Designing a minibinder against an ANTAR domain-containing protein

Let's begin with a tryptophan. It sits on a helix of our target, an ANTAR domain-containing protein from Streptomyces, and offers a binder both a broad ring to lean on and an NH that can donate a hydrogen bond. The site also includes methionines, leucines, a short loop and several charged residues.

Here is the target: MPTDGGSERILQMQEEIQQLKEAVVSHAVVDQAIGMVVALGRISPDQGWAVLKQVSQHTNTKLRNVAETILVWGRTGLMPEEIRVALEDALDRAGPVQLPGTPPER

And here is our starting binder, 73 residues long: MFEELRRYERDRLRRLFGRYLSDEFIDFLVDLHFENALKEGEEEGLSEEEVREIIEERFENSLRFLARRFLRR

Folding the sequences together gives this model.
């Protein structure tokens, strides 16, 4: 039965609320993945974003799915080899592994 | 309880990779490994020993990944 305003509007609002909740989670996922890439590569956040985009392009995988794969690695230590190889290549291109990680003097 | 395992794994990551990874990132990764394994154990009714094995395996996976990245390729 098509909704005639009230019911359709309520259902549509519920769907929009769920989509907004998922969008907020999705932004957190990408932000967390950038943070992980920044840590792994010892690079800037802007470079972390660029690394995610390069991996997405090289593997023909949506950016959010790349980010999710990186977060799965954070939970399990495992990453599909295709994504891992692309990630390592992108990190190498973004900058030296050691540049931002010069040891503090403590 | 897993507090000693948590400390052991955190200390090992800091010892091996503290020159490359911030304390905050190491703590975050440790938290992720533990939170995920504990949640899985509760949802699936796993024994404490089964959860410990999952945690240890995940840390070994992460160590292999990080060693490949920072210590050898």
């Amino acid at each position: 039965m098509p909704t005639d305003g009230g019911s359709e509007r309520i259902l549509q609002m519920q769907e929009e609320i769920q989509q907004l909740k998922e969008a907020v989670v999705s932004h957190a996922v990408v932000d967390q993945a950038i943070g992980m890439v920044v840590a792994l590569g010892r690079i800037s956040p802007d470079q972390g974003w660029a690394v995610l985009k390069q991996v997405s392009q090289h593997t023909n995988t949506k950016l959010r799915n790349v980010a999710e794969t990186i977060l799965v690695w954070g939970r399990t230590g495992l990453m599909p080899e295709e994504i891992r190889v692309a990630l390592e290549d992108a990190l190498d291109r973004a900058g030296p592994v050691q540049l931002p990680g010069t040891p503090p003097e403590r | 309880m897993f507090e000693e395992l948590r400390r052991y794994e955190r200390d090992r990551l800091r010892r091996l990779f503290g020159r490359y990874l911030s304390d905050e990132f190491i703590d975050f990764l440790v938290d992720l490994h533990f939170e995920n394994a504990l949640k899985e154990g509760e949802e699936e009714g796993l024994s404490e020993e089964e959860v410990r094995e999952i945690i240890e395996e995940r840390f070994e996976n992460s160590l292999r990944f990080l060693a490949r990245r920072f210590l050898r390729r």

Every structure and binding effect I describe is computed, and none is measured in a laboratory.

The binder's second helix lays F25, L29 and L32 across target M36, A39 and W73 through R75. Its third helix sets F65 against target L40, W73, M79 and R84, while R68 and R69 pair with target E88 and D92. Each variant is made from the best design so far, which I call the template. Changes are always in the binder.

We start with L to W at position 21, in a loop where the leucine only grazes target A39. Predicted affinity decreases sharply, and no reliable bound structure emerges. A light contact need not mean spare room, and the large indole may simply not fit.

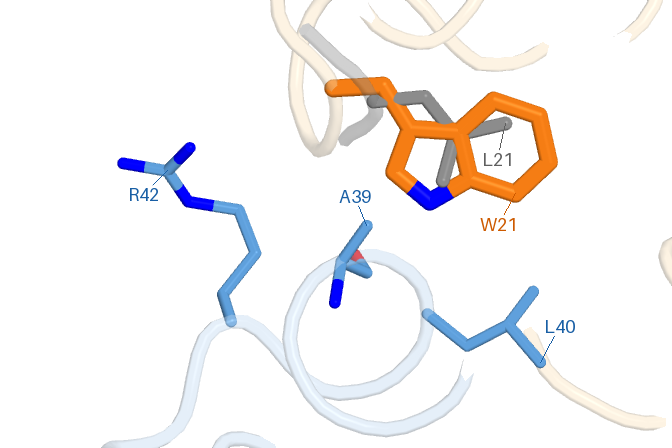
L to W at position 21, with the old side chain in gray, the new one in orange, and target A39, L40 and R42 in blue. Dashes in these pictures mark polar contacts in a single prediction; the text follows the consensus of the predictions, so the two can differ.

Next come F to L at position 65 and L to K at position 66, in the third helix. F65 sits among target L40, W73, M79 and R84, and L66 also rests on W73. The result is a large predicted loss, with the binder's placement uncertain. Removing the ring or putting a charge beside this greasy patch could each be responsible.

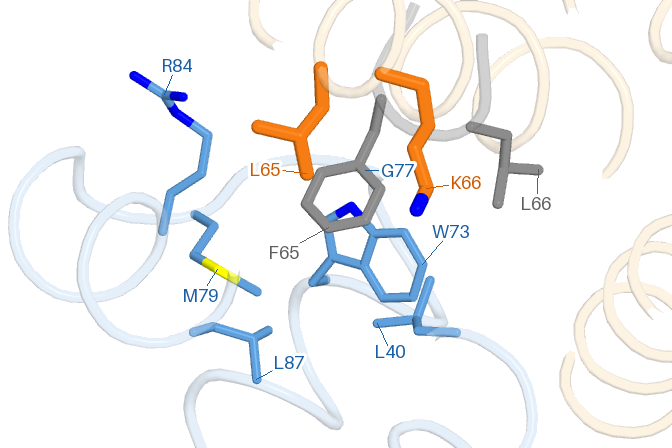
F to L at position 65 and L to K at position 66, with target L40, W73, M79 and R84.

Now take L to T at position 29, where the second helix lies against target W73 and G74. Predicted affinity falls steeply, leaving no dependable complex to inspect. Threonine is shorter, more polar and less suited to a helix, so it probably covers this surface poorly.

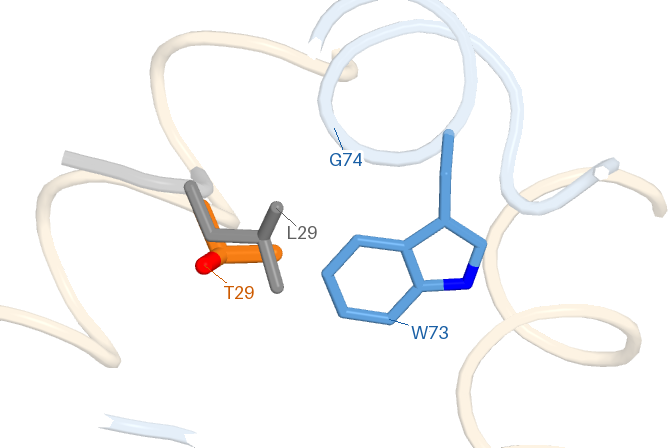
L to T at position 29, beside target W73 and G74.

This variant combines F to L at position 25, R to A at position 68 and R to F at position 69. F25 covers target M36 and A39, and the arginines form salt bridges to target E88 and D92. We get a heavy predicted loss and no settled binding mode. Neither replacement for arginine can form a salt bridge, though the missing ring at 25 may matter too.

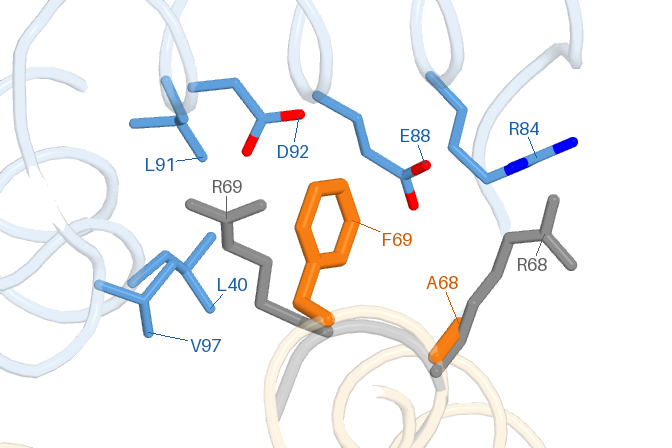
R to A at position 68 and R to F at position 69, overlaid on the template's pose near target R84, E88, L91 and D92.

Consider L to A at position 29 with N to D at position 36. The leucine touches target W73 and G74, and the asparagine, farther along the second helix, touches target R75. Predicted affinity decreases greatly, and the binder finds no clear position. An aspartate near an arginine sounds attractive, but I suspect that shrinking L29 again outweighs any benefit.

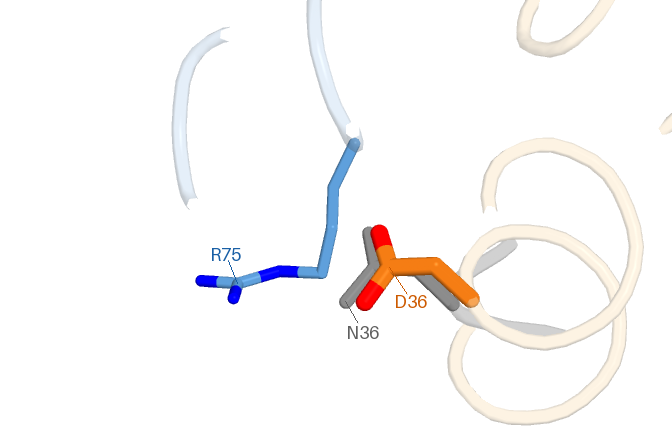
N to D at position 36, with target R75.

Here we have F to Y at position 25, R to K at position 58 and L to Q at position 66. F25 meets target M36 and A39, R58 in the third helix meets target T76, and L66 meets target W73. The predicted loss is large, with no trustworthy new contacts. Polar groups at two hydrophobic contacts are a plausible cause.

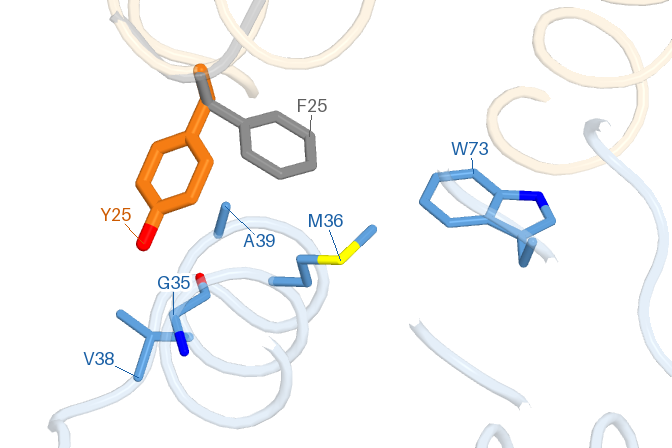
F to Y at position 25, placed on the template's pose near target M36, A39 and W73.

What about L to F at position 21, F to S at position 25 and R to F at position 68? L21 brushes target A39, F25 covers it along with M36, and R68 lies against target R84 while pairing with E88. Predicted affinity drops a long way, and the complex is poorly defined. Serine probably leaves hydrophobic surface uncovered, but either new ring could contribute.

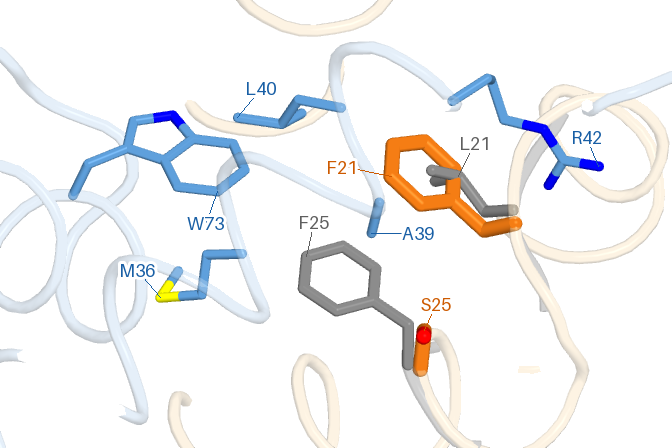
L to F at position 21 and F to S at position 25, overlaid on the template's pose with target M36, A39, L40 and R42.

Another variant pairs L to Y at position 21 with R to M at position 58, replacing the residues that skim target A39 and lean on target T76. It brings a large predicted loss and no convincing docking. This fits the idea that aromatic rings crowd position 21, although only tryptophan is tested alone.

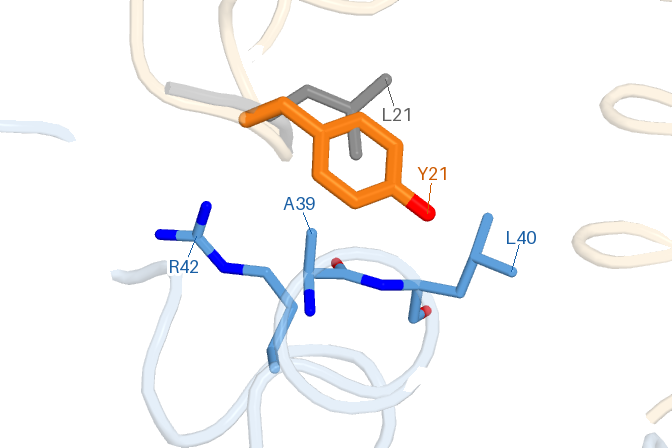
L to Y at position 21, set on the template's pose beside target A39, L40 and R42.

Along the third helix, take N to D at position 61, S to N at position 62 and R to V at position 69. N61 hydrogen bonds to the target backbone at T76 and touches G77 and L78, S62 just reaches target W73 and G77, and R69 engages target L91 and D92. Predicted affinity decreases strongly, with no reliable geometry. Aspartate cannot donate asparagine's hydrogen bond and valine cannot form a salt bridge, so either may explain it.

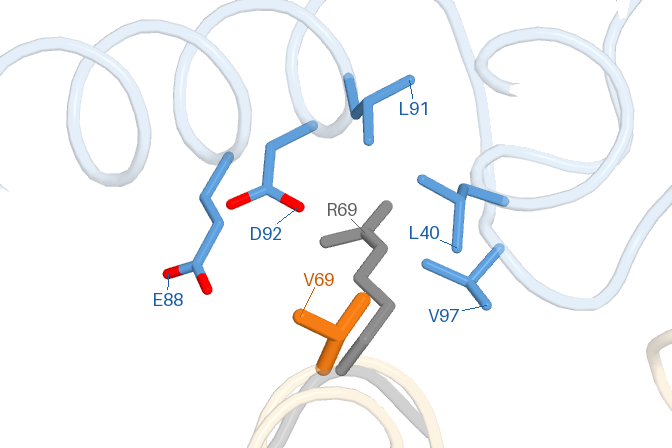
R to V at position 69, overlaid on the template's pose near target E88, L91 and D92.

Now we have D to R at position 11 and N to S at position 36. D11, in the first helix, has no lasting contact with the target, while N36 rests on target R75. Predicted affinity increases greatly. S36 still touches R75 and adds a hydrogen bond to its backbone, while binder H33 stops resting against that arginine. R11 makes no steady contact. The short serine may suit this close approach, but the charge reversal could help indirectly, so we cannot divide the credit. Both changes enter the template.

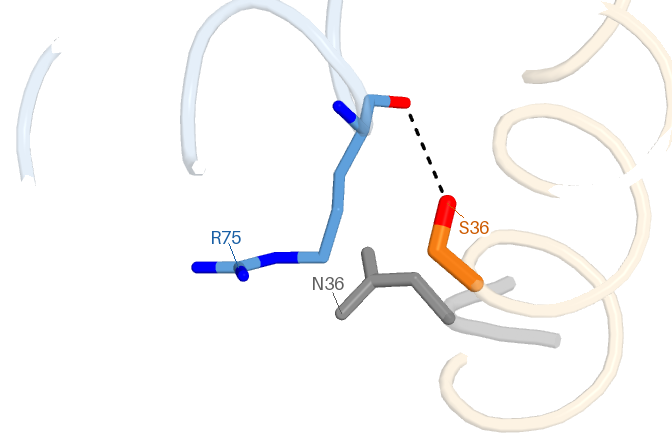
N to S at position 36, with target R75.

On that template come L to Y at position 32, R to A at position 58 and R to Y at position 68. L32 lies over target G74 and R75, and the arginines touch target T76 and R84, respectively. A large predicted loss follows, with the bound arrangement unresolved. Tyrosine may be too bulky against G74, and alanine probably gives up the contact with T76.

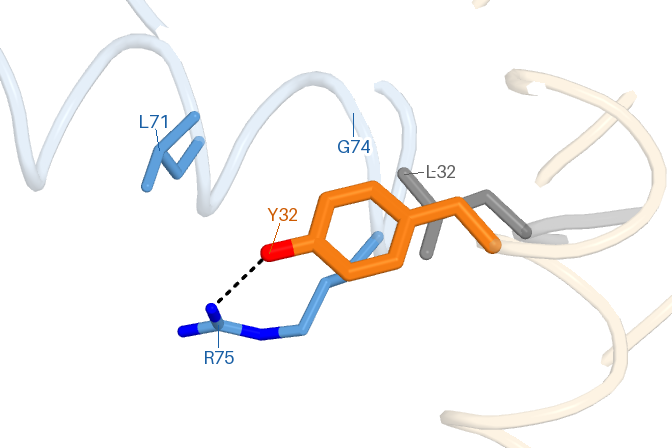
L to Y at position 32, with target L71, G74 and R75.

Next is F to W at position 65, the ring lodged among target L40, W73, M79 and R84. This gives a predicted gain. W65 keeps those neighbors and also reaches target L87, suggesting that the larger ring fills the hollow more completely. Elsewhere, binder L21 and F25 settle against target L40, and S36 loses its hydrogen bond. We carry W65 forward.

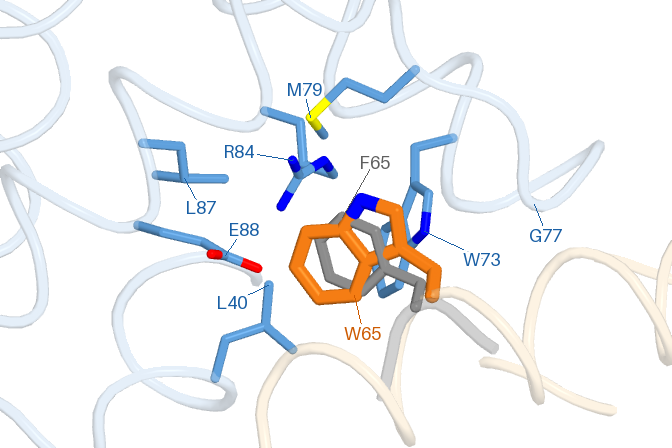
F to W at position 65, among target L40, W73, M79, R84 and L87.

Consider F to P at position 28, R to P at position 58 and L to I at position 66. F28 contacts target Q32 and M36, R58 contacts target T76, and L66 contacts target W73. Predicted affinity plunges, and no credible complex forms. Proline lacks the backbone NH that a helix needs, so both contacting helices are probably disturbed.

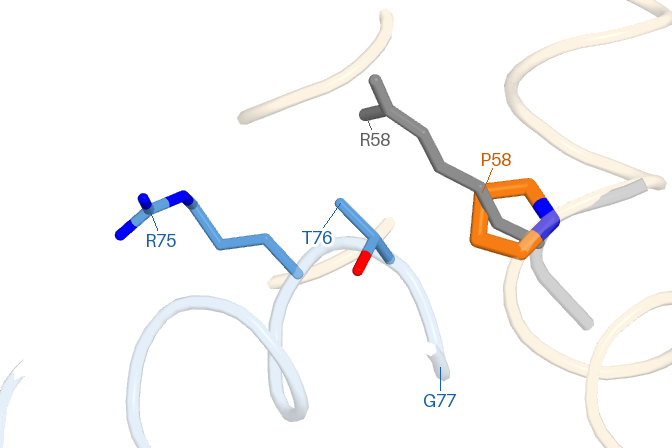
R to P at position 58, placed on the template's pose near target R75, T76 and G77.

This variant joins R to M at position 19 with R to D at position 69. R19, in the loop, hardly reaches target R42, while R69 lies on target L91 and pairs with D92. The predicted loss is severe, and the placement is unreliable. An acid facing D92 likely turns attraction into repulsion, though position 19 may play a part.

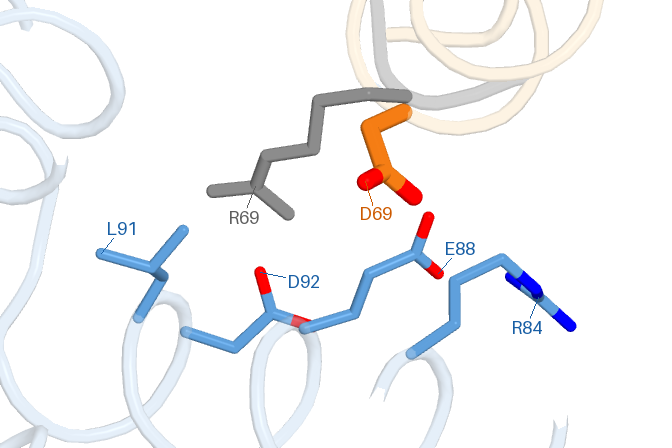
R to D at position 69, overlaid on the template's pose with target E88, L91 and D92.

Then there is E to R at position 48, a third-helix residue with no persistent target contact. Predicted affinity is essentially unchanged, and we keep the template. The arginine finds no partner on the target either, so extra positive charge alone does not seem to be enough.

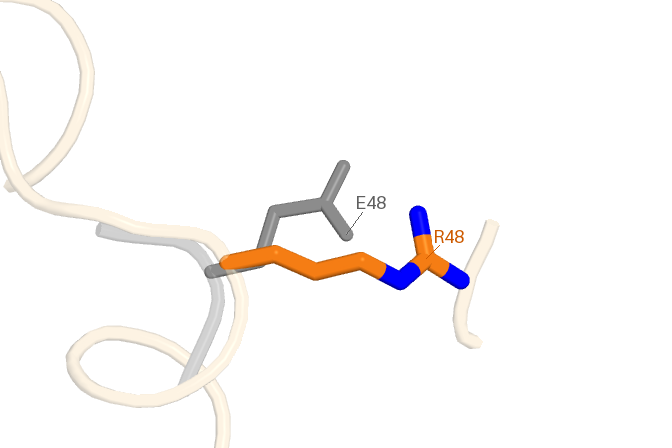
E to R at position 48, with no target residue near enough to draw.

What about R to A at position 69, on its own? The arginine, remember, meets target L91 and D92. Predicted affinity decreases sharply, and the binder has no well-defined seat. Here the effect belongs to this position, most likely because alanine can supply neither the salt bridge nor the long stem that lies on L91.

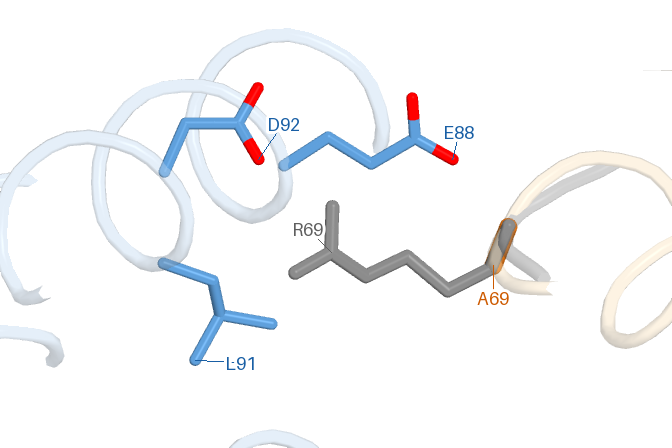
R to A at position 69, set on the template's pose beside target E88, L91 and D92.

Now take R to I at position 52, W to F at position 65 and F to Y at position 70, all in the third helix. R52 has no regular target contact, W65 spans the hollow out to target L87, and F70 now only brushes target L40. We see a large predicted loss. F65 lacks tryptophan's contacts with L40 and L87, although Y70 and binder H33 gain hydrogen bonds to the target backbone at L40 and R75. Poorer filling of the hollow probably contributes, but the other changes may add to the cost.

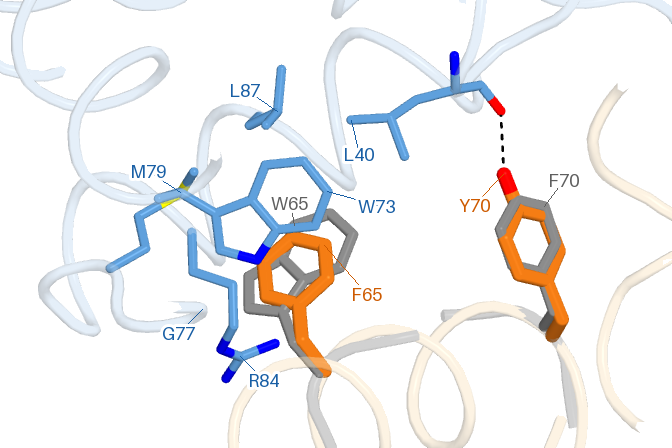
W to F at position 65 and F to Y at position 70, with target L40, W73, M79, R84 and L87.

Another variant brings F to Y at position 28, H to M at position 33 and S to Q at position 62. F28 touches target Q32 and M36. In this template H33 rests on target R75 and hydrogen bonds to the backbone of G74, while S62 only skims target W73, T76 and G77. Predicted affinity increases. Q62 lies against W73 and G77 and hydrogen bonds to both the backbone and side chain of W73. Y28 keeps M36, and M33 keeps R75. Meanwhile, binder F25 leaves target L40, L66 leaves W73, and N61 loses its bond to T76. Glutamine's longer reach is an appealing explanation, but no variant isolates it. All three changes join the template.

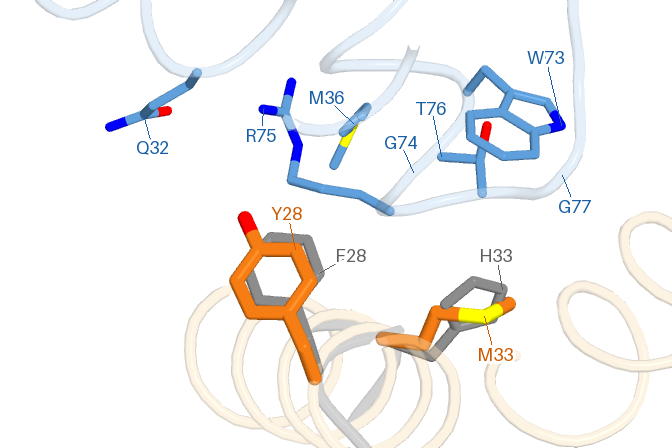
H to M at position 33 and F to Y at position 28, with target Q32, M36, G74 and R75.

That template is the best design overall, with a confidently modelled interface and a large predicted gain over the start. It carries the new residues R11, Y28, M33, S36, Q62 and W65.

Here is its sequence: MFEELRRYERRRLRRLFGRYLSDEFIDYLVDLMFESALKEGEEEGLSEEEVREIIEERFENQLRWLARRFLRR

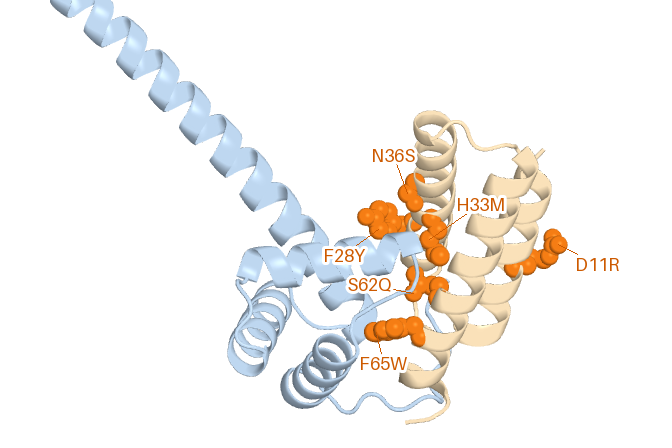
The whole final complex, with the target in pale blue, the binder in pale orange, and side chains that differ from the start as orange spheres.

So what does this target want from a binder? The clearest predictions favor tryptophan at 65 for the hollow lined by target L40, W73, M79, R84 and L87, arginine at 69 for target L91 and D92, and leucines at 21 and 29. With less certainty, because the changes come in groups, they favor phenylalanine at 25 and an aromatic ring at 28 over target M36, leucine at 32, methionine at 33 and a small serine at 36 along target R75, and glutamine at 62 reaching target W73. They argue against a bulky ring at 21, a short side chain at 29, a smaller one at 65 and giving up the arginine at 69, and probably against proline in either contacting helix.